Student: The target is a CRP-like cAMP-binding protein from Actinomycetes: MPIAAFGDHAPGSSHTVRDREPTAMPLPGLLSRLQLFRGLTPDQLRAVAAGCRFVALDRGEIVFHQGDPVRGFFFVLRGQVQITVSTPDGARKVMEIIREGEGFGEAVVFEGIDYPVTATALARTELLAVSSAAVLGLLDRDPGFARRMLANMAGRLRGLVQDVKSYSLRSSAQRVVGLLLSEAEAYGTPRGEVRLPARKQVLASRLNLAPETFSRVLHDLSADGLISVDGHRITLHDVPRLAARLE

The starting nanobody, numbered sequentially along its chain, is: QVQLVESGGGLVQAGDSLRVSCAGSGFNYSRYLLGWFRQAPGKEREFVASILASGLTFYADSVRGRFTISRDNAESMMYLQMNSLKPEDTAVYYCAAERLVTASSAFPPPEQYWGQGTQVTVSS

Predicted structure:
């Protein structure tokens, strides 16, 4: 098929030739690196690629207007996109800024609703646009594609849950470190000593922490060599290093 | 009218380097994704390399590290520097341009333009 299209050229012609069948510029390699499309077969990647376009926008140009029928979703390859919503009084509110390597519009495509926001290029921007018709059509006719897409989305969700858990633990560690530094007697040396003023359960309550969380943070700090715990006595081995944890 | 003309093909030995060029006319390069494809006898046309208006480049795995695509918008030229050539690189090399879509809620049909090709032959 592609060979036949090229064999139709007139001899000696220098004129531009339109290919009857679109040829995907670099898309299979690019698509396989996007988390949403990771693990697709070559045939599946070609099918998605056939529904993709590269978009270039100057600063201020609109990707889609609030209320437009959904046609696809996008990934930012270069530049940035601002997401706004118009309020009933005609004001615009900035909801989000989408940066290089990030996507937008996926949820709207899968939900099948009109765009609820306006997307505007904040600088010279290049996007990969993915047709909703192409993706939804593949979901309908290829269970393997649908299963892979679900697996990729589930993996992303799992990663986000782990990130939230890690953030919460760091906040707990900062509360405990803050307590230790506030109770410490340290006189011109990198070492200090804390005599806990109450039982650990009482102190955890004061910090709005579960007792087991308080104990685990102390264990982690001890494992890192920052403290030693001996009953109600805590030795701070490196006050500057401990204080750095508050930042 | 968009026109693309390749040049610089030829016969070289395995391990040699060769640079092919693509001259464009009738369009503003800054509005186009540019690229190189190749087709060996009896095979389908395959992607080689491409370059966005921003300079972002993409390469097929078979040529990554050996080939370098570049563009000169002021001279309306695109280049493919091919180093460490292998006999399996023997093909007709085509330059291509795809018009970048301006933003809209629609997906217009692809608008692609192709040159006539230049032969690259790598002997062992």
């Amino acid at each position: 098929m592609p060979i036949a299209a090229f064999g139709d050229h007139a001899p000696g012609s220098s004129h531009t030739v339109r290919d009857r069948e679109p040829t995907a510029m670099p898309l299979p390699g690019l698509l396989s690196r996007l988390q949403l499309f990771r693990g697709l077969t070559p045939d599946q990647l070609r099918a998605v690629a056939a529904g993709c376009r590269f978009v270039a926008l100057d600063r201020g140009e609109i990707v889609f207007h609030q209320g437009d029928p959904v046609r696809g979703f996008f990934f930012v390859l270069r530049g940035q996109v601002q997401i706004t919503v118009s309020t009933p009084d005609g004001a615009r509110k900035v909801m989000e800024i989408i940066r290089e390597g990030e996507g937008f519009g996926e949820a709207v495509v899968f939900e099948g609703i009109d765009y609820p926001v306006t997307a505007t290029a904040l600088a010279r921007t290049e996007l990969l646009a993915v047709s909703s018709a192409a993706v939804l059509g593949l979901l309908d006719r290829d269970p393997g594609f649908a299963r892979r897409m679900l697996a990729n989305m589930a993996g992303r969700l799992r990663g986000l849950v782990q990130d939230v858990k890690s953030y919460s633990l760091r906040s707990s560690a900062q509360r405990v470190v803050g307590l230790l530094l506030s109770e410490a007697e340290a006189y011109g040396t990198p070492r200090g000593e804390v005599r806990l003023p109450a039982r650990k359960q009482v102190l955890a309550s004061r910090l709005n922490l579960a007792p087991e969380t308080f104990s685990r943070v102390l264990h982690d700090l001890s494992a890192d060599g920052l403290i030693s715990v001996d009953g109600h006595r805590i030795t701070l081995h490196d006050v500057p290093r401990l204080a750095a944890r508050l930042e | 009218q968009v026109q693309l003309v390749e040049s610089g093909g030829g016969l070289v030995q395995a391990g040699d380097s060769l640079r092919v060029s693509c001259a464009g006319s009738g369009f503003n390069y800054s509005r186009y994704l540019l690229g190189w494809f190749r087709q060996a006898p009896g095979k389908e046309r395959e992607f080689v390399a491409s370059i966005l208006a921003s300079g972002l480049t993409f390469y097929a795995d078979s040529v990554r590290g050996r080939f370098t695509i570049s563009r000169d918008n002021a001279e309306s030229m695109m280049y493919l520097q091919m180093n460490s050539l292998k006999p399996e690189d023997t093909a007709v090399y085509y330059c291509a341009a795809e018009r970048l879509v301006t933003a809209s809620s629609a997906f217009p049909p692809p608008e692609q333009y192709w040159g006539q090709g230049t032969q690259v032959t790598v002997s062992s």

All structures and binding effects here are computed predictions, not measurements.

In the binder, CDR1 Leu34 grazes target Met25, and CDR3 Glu98 rests against it. Does p.Leu34Val/p.Glu98Asp improve complementarity at the interface?

Tutor: No, predicted binding worsens. Val34 has no steady contact, and Asp98 meets target Pro2 instead. The binder shifts, losing Phe37's contact with target Met25 and Arg45's salt bridge to target Asp19. The shorter side chains may support this region less well.

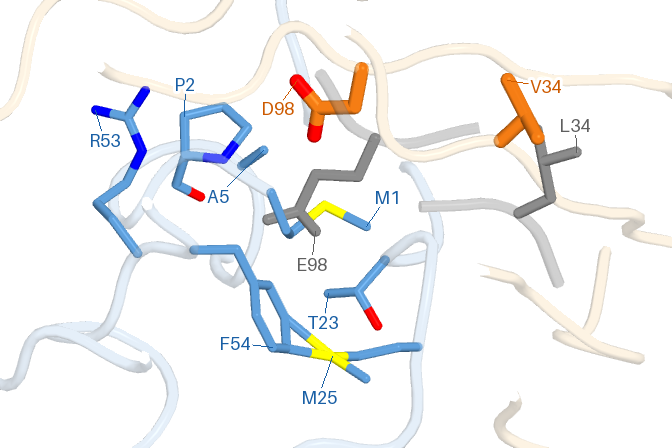
The p.Leu34Val/p.Glu98Asp sites near target Pro2 and Met25, with old side chains gray, new ones orange and target residues blue. The close-ups each come from a single predicted structure, whose polar contacts are dashed; a bond that most other predictions lack is treated as absent in the text.

Student: Besides Glu98 on target Met25, CDR3 has Val101, which touches target Arg53 and Val55 and pairs its backbone with target Phe54 and Ala56. Is p.Glu98Arg/p.Val101Ala a gain, a loss or neutral?

Tutor: A large predicted loss, with no reliable bound structure. Arginine reverses a charge near target Arg53 and alanine removes nonpolar surface, so either could be responsible.

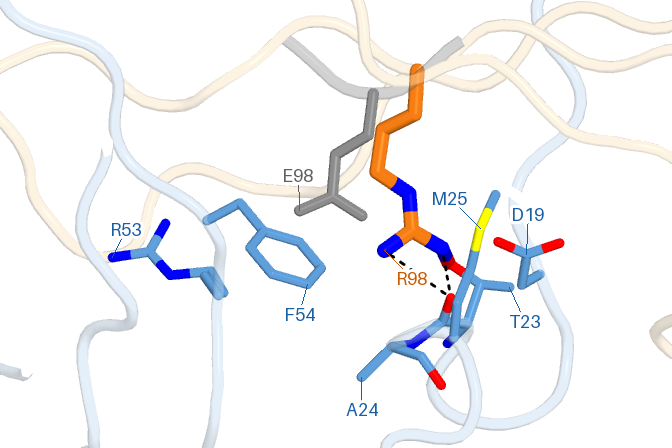
The p.Glu98Arg site with target Met25, Arg53 and Phe54.

Student: CDR2 Leu52 lies against target Phe54 and Glu126, Leu56 brushes target Leu77 and Arg78, and CDR3 Thr102 skims target Val55 and Ala56. Should p.Leu52Tyr/p.Leu56Arg/p.Thr102Asp be avoided?

Tutor: Yes, predicted binding drops sharply, and the binder cannot be placed with confidence. Tyrosine may crowd its site, or Arg56 may repel target Arg78.

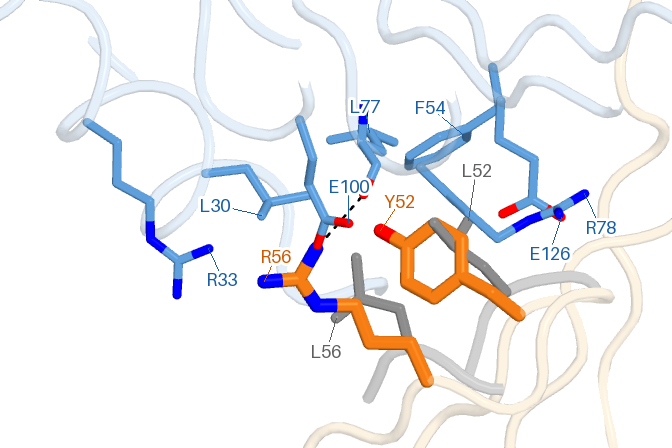
The p.Leu52Tyr/p.Leu56Arg sites with target Phe54, Leu77, Arg78 and Glu126.

Student: Leu56 only just reaches target Leu77 and Arg78, while CDR3 Tyr113 leans on target Thr16. True or false: p.Leu56Val/p.Tyr113Lys makes a weaker binder.

Tutor: False; predicted binding barely shifts. Lys113 has no steady partner, but the repositioned binder sets Val56 against target Arg78 and Leu52 against target Leu77, and Ala103's backbone bonds to target Arg71. Gains and losses may cancel, and the starting design stays.

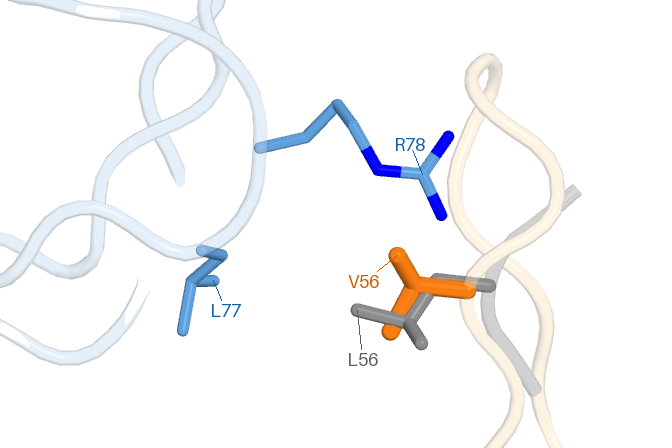
The p.Leu56Val site with target Leu77 and Arg78.

Student: Leu34 and CDR3 Ala96 both graze target Met25, and Ala103 sits against target Val63. Does p.Leu34Ile/p.Ala96Pro/p.Ala103Asn send binding up, down or leave it flat?

Tutor: Down, in the prediction. Ile34 and Pro96 remain marginal, Asn103 makes no steady contact, and binder Ala53 loses its backbone hydrogen bond to target Glu126. Polar asparagine may suit the nonpolar target Val63 poorly, though its effect isn't isolated.

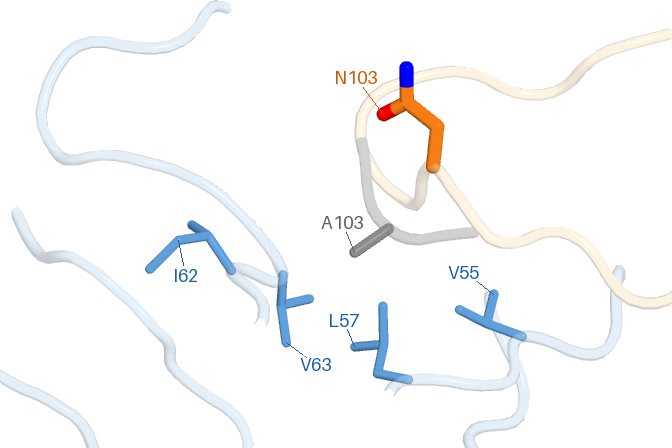
The p.Ala103Asn site with target Leu57, Ile62 and Val63.

Student: Leu56 skims target Leu77 and Arg78, and Val101 lies along the target strand from Arg53 to Ala56. Where does p.Leu56Pro/p.Val101Ile stand relative to the best design so far?

Tutor: Behind it in predicted binding. Pro56 settles against target Arg78 and Ile101 keeps valine's contacts. The binder shifts, but the contacts don't explain the decline.

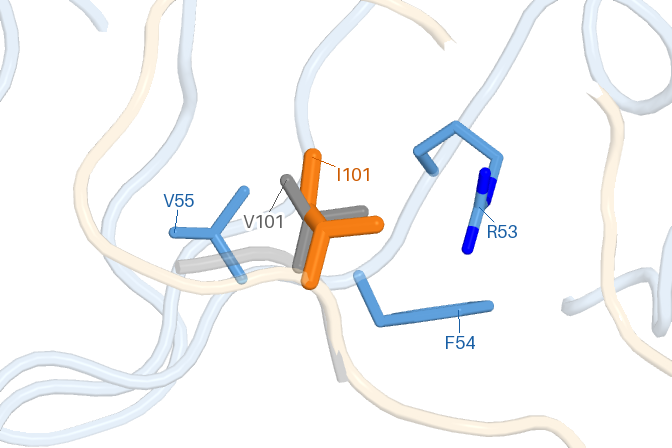
The p.Val101Ile site with target Arg53, Phe54 and Val55.

Student: CDR1 Ser30 brushes target Arg124, and Leu52 rests on target Phe54 and Glu126. Does p.Ser30Tyr/p.Leu52Trp improve the fit?

Tutor: No, modelled binding is far worse. Tyr30 finds no steady partner, and Trp52 touches target Phe54 and Leu77 rather than Glu126. Ala53's bond to target Glu126 and Arg45's salt bridge to target Asp19 disappear. The bulky ring may displace CDR2.

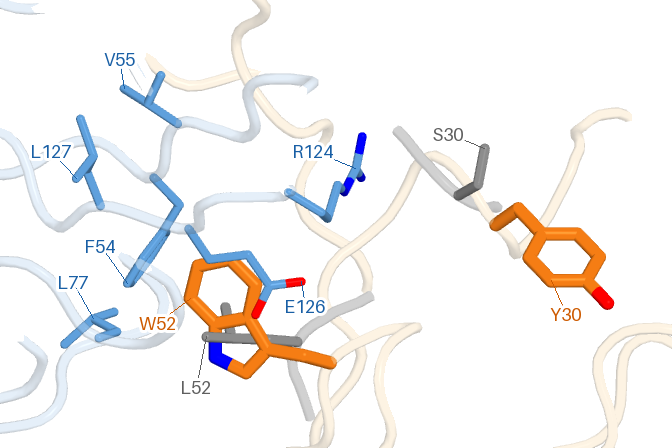
The p.Ser30Tyr/p.Leu52Trp sites with target Phe54, Leu77, Arg124 and Glu126.

Student: In CDR3, Thr102 lightly touches target Val55 and Ala56, and Ala106 grazes target Arg71. Label p.Thr102Asn/p.Ala106Pro as gain, loss or neutral.

Tutor: A predicted gain, making this the best design so far. Asn102 brushes target Val55, and Pro106 skims target Arg53, Val55, Arg71 and Ala129. Leu52 gains target Leu77, while Arg45 loses target Asp19 and Phe107 loses target Arg53. These contacts offer no clear explanation, though proline may stiffen the loop in a useful shape.

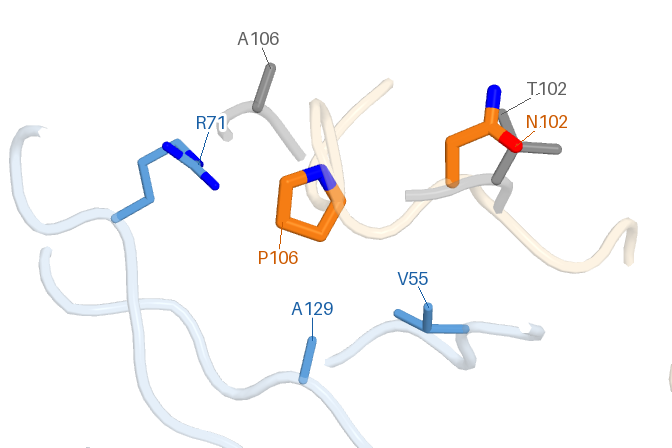
The p.Thr102Asn/p.Ala106Pro sites with target Val55, Arg71 and Ala129, the old binder overlaid on the new pose.

Student: With those mutations kept, CDR1 Gly35 has no steady contact, and Glu98 grazes target Thr23, Ala24, Arg53 and Phe54. Should p.Gly35Val/p.Glu98Asn be avoided?

Tutor: Yes, computed binding falls steeply, and no dependable complex emerges. Valine may not fit where glycine sits in the binder's fold, but the two mutations can't be separated.

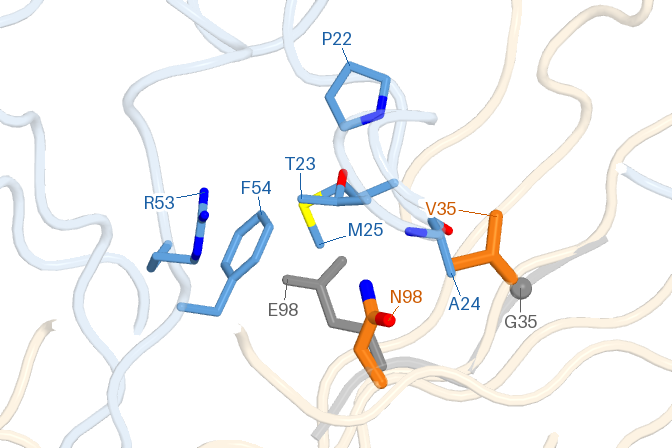
The p.Gly35Val/p.Glu98Asn variant overlaid on the earlier pose, with target Thr23, Ala24, Arg53 and Phe54.

Student: CDR1 Leu33 contacts target Met25 and Phe54, and CDR3 Phe107 nestles among target Arg71, Gly72, Ala129, Val130 and Ser131. True or false: p.Leu33Ile/p.Phe107Met weakens binding.

Tutor: True, it is predicted to weaken. Ile33 retains only target Phe54, and Met107 leaves the ring's site for target Arg53. A flat aromatic ring probably covers that surface better than a flexible chain, though Ile33 may contribute too.

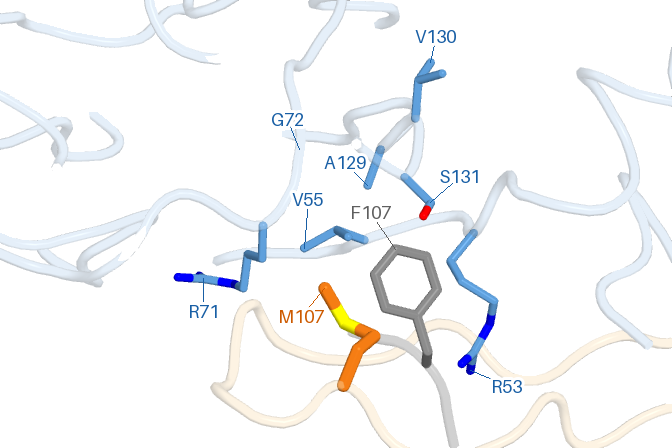
The p.Phe107Met site with target Arg53, Arg71, Gly72 and Ala129.

Student: Glu98 lightly touches target Thr23, Ala24, Arg53 and Phe54, and CDR3 Pro110 leans on target Arg53. Up, down or flat for p.Glu98Val/p.Pro110Gln?

Tutor: Flat, as modelled, so neither is kept. Val98 meets target Ala24, while Gln110 retains target Arg53 and hydrogen-bonds to target Thr23. Added contacts bring no clear benefit, but glutamate at 98 appears dispensable in this pairing.

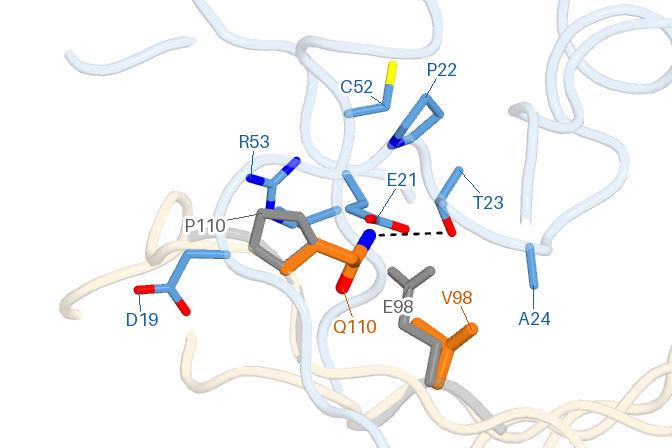
The p.Glu98Val/p.Pro110Gln sites with target Thr23, Ala24 and Arg53.

Student: Leu52 now contacts target Phe54, Leu77 and Glu126. Nearby, binder Ser54 touches target Arg78 and hydrogen-bonds to target Glu126 through backbone and side chain. Where does p.Leu52Tyr/p.Ser54Asn stand?

Tutor: Far behind the best design so far in predicted binding, with no trustworthy placement. Every aromatic tried at 52 accompanies a large loss, suggesting limited room, although none comes alone. Asparagine might also disrupt serine's hydrogen bonds.

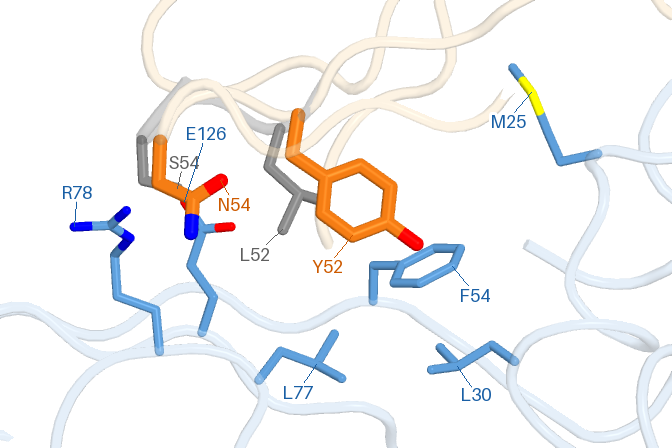
The p.Leu52Tyr/p.Ser54Asn sites with target Phe54, Leu77, Arg78 and Glu126.

Student: CDR2 Ser50 grazes target Met25 and Pro26, and the backbone of CDR3 Pro108 hydrogen-bonds to target Arg53. Does p.Ser50Trp/p.Pro108Leu improve complementarity?

Tutor: No, expected binding worsens. Trp50 presses against target Pro26 and Phe54, and Leu108 keeps the backbone bond. The contacts don't account for the loss; the extra bulk may be hard to accommodate.

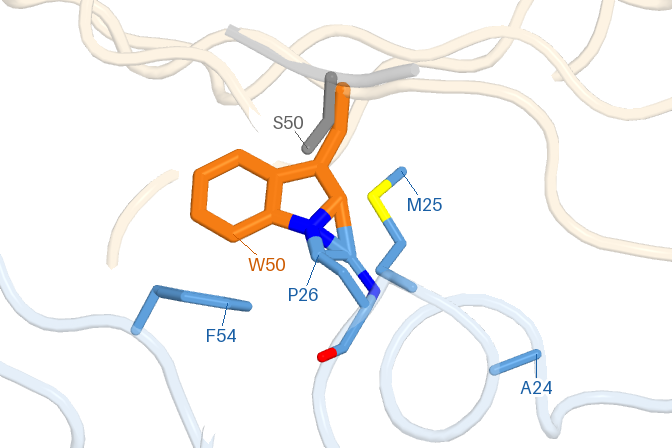
The p.Ser50Trp site with target Met25, Pro26 and Phe54.

Student: Val101 touches target Val55 and pairs with the backbone of target Phe54 and Ala56. Pro108 bonds to target Arg53, which Pro109 scarcely reaches. Is p.Val101Leu/p.Pro108Ala/p.Pro109Glu a gain, a loss or neutral?

Tutor: A predicted gain, and all three carry forward. Leu101 keeps valine's contacts and adds target Arg53, Ala108 retains the backbone bond, and Glu109 forms a salt bridge with that arginine. Charge pairing and nonpolar packing around it plausibly outweigh Leu56 losing target Leu77 and Ala103 losing target Val63.

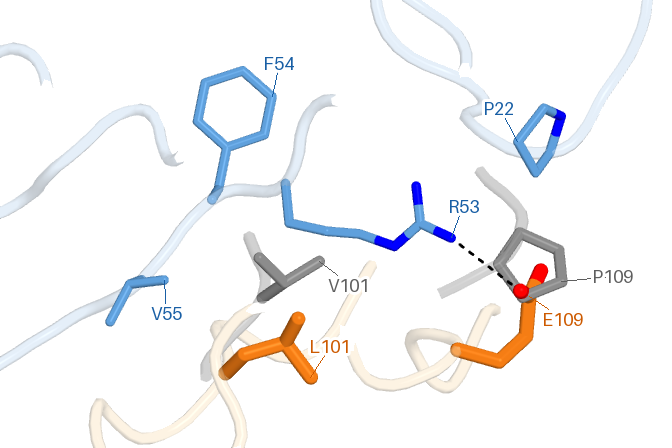
The p.Val101Leu/p.Pro109Glu sites with target Arg53, Phe54 and Val55.

Student: Leu101 now lies against target Arg53 and Val55, and Ala108's backbone bonds to that arginine. Should p.Leu101Ile/p.Ala108Tyr be avoided?

Tutor: Yes, predicted binding drops greatly. Ile101 keeps leucine's contacts, but Tyr108 only brushes target Arg53, and Glu109's salt bridge vanishes as the binder shifts. Tyrosine may pry the loop away, though isoleucine at 101 also appears in an earlier losing variant.

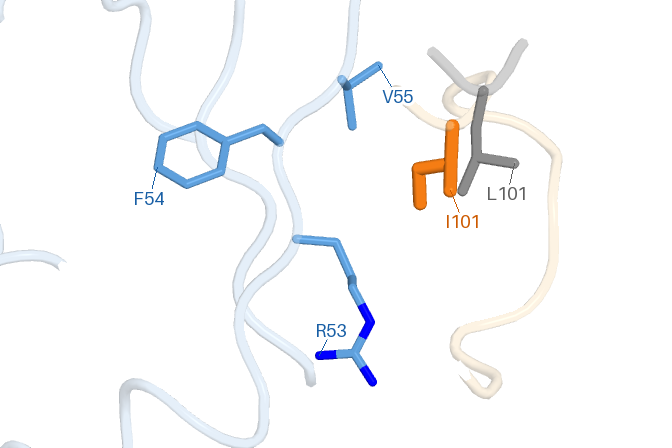
The p.Leu101Ile site with target Arg53, Phe54 and Val55.

Student: Ser50 skims target Met25 and Pro26, and Ala108 has its backbone bond to target Arg53. True or false: p.Ser50His/p.Ala108Met makes a weaker binder.

Tutor: True, the prediction is weaker. His50 rests on target Met25, and Met108 preserves the bond. Enlarging both positions again fares poorly, perhaps through crowding, though the contacts show no clear cause.

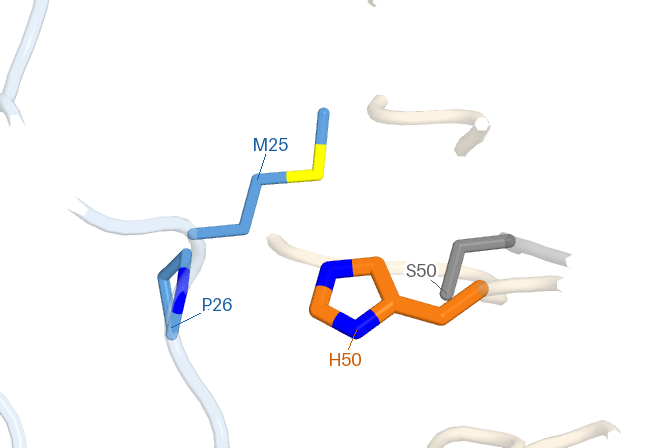
The p.Ser50His site with target Met25 and Pro26.

Student: The backbone of CDR2 Ala53 hydrogen-bonds to target Glu126, and CDR3 Gln112 bonds to the backbone of target Pro22. Where does p.Ala53Pro/p.Gln112Leu stand against the best design so far?

Tutor: Ahead in predicted binding, so both are kept. Those hydrogen bonds go, and Pro53 merely grazes target Arg124 and Glu126, but Leu112 lies along target Pro22 through Met25. Framework Phe37 and Phe47 gain target Pro22 and Pro28, respectively. Broader nonpolar coverage of this target loop probably compensates, though neither mutation is tested alone.

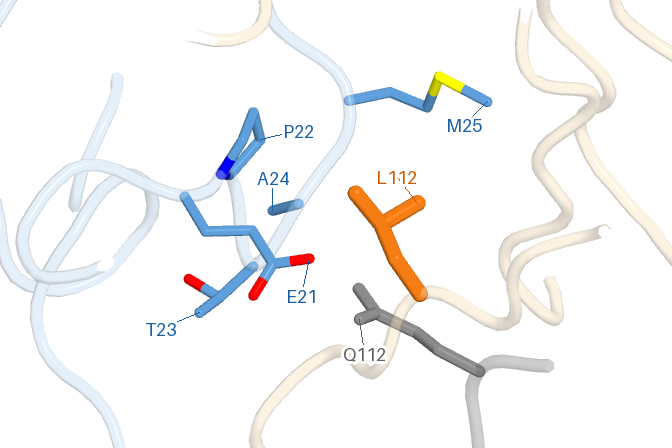
The p.Gln112Leu site with target Pro22, Thr23, Ala24 and Met25.

Student: Which design is best overall?

Tutor: The one carrying p.Ala53Pro/p.Val101Leu/p.Thr102Asn/p.Ala106Pro/p.Pro108Ala/p.Pro109Glu/p.Gln112Leu. It has a confidently modelled interface and is predicted to bind far better than the start: QVQLVESGGGLVQAGDSLRVSCAGSGFNYSRYLLGWFRQAPGKEREFVASILPSGLTFYADSVRGRFTISRDNAESMMYLQMNSLKPEDTAVYYCAAERLLNASSPFAEPELYWGQGTQVTVSS

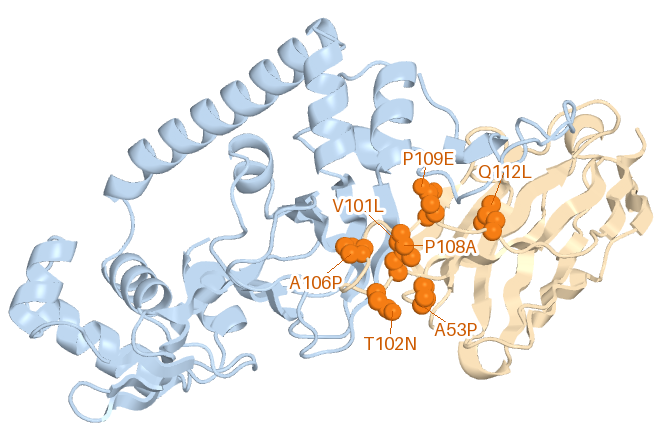
The whole final complex, with the target pale blue, the binder pale orange and side chains that differ from the start as orange spheres.

Student: What does this target want from a binder?

Tutor: The predictions favor a CDR3 that pairs its backbone with target Phe54 and Ala56 and surrounds target Arg53 with nonpolar Leu101, small Ala108 and acidic Glu109. They also favor aromatic Phe107 beside Pro106 near target Arg71, and small Ala103 against target Val63.

The target loop from Pro22 to Pro28 appears to suit nonpolar cover from binder Leu33, Phe37, Phe47 and Leu112. In CDR2, the predictions favor Leu52 and a small, hydrogen-bonding Ser54 facing target Glu126.

They argue against aromatics at binder position 52, bulk at 50 and 108, isoleucine at 101 and losing the ring at 107. Since every variant combines mutations, each single-position preference remains an inference.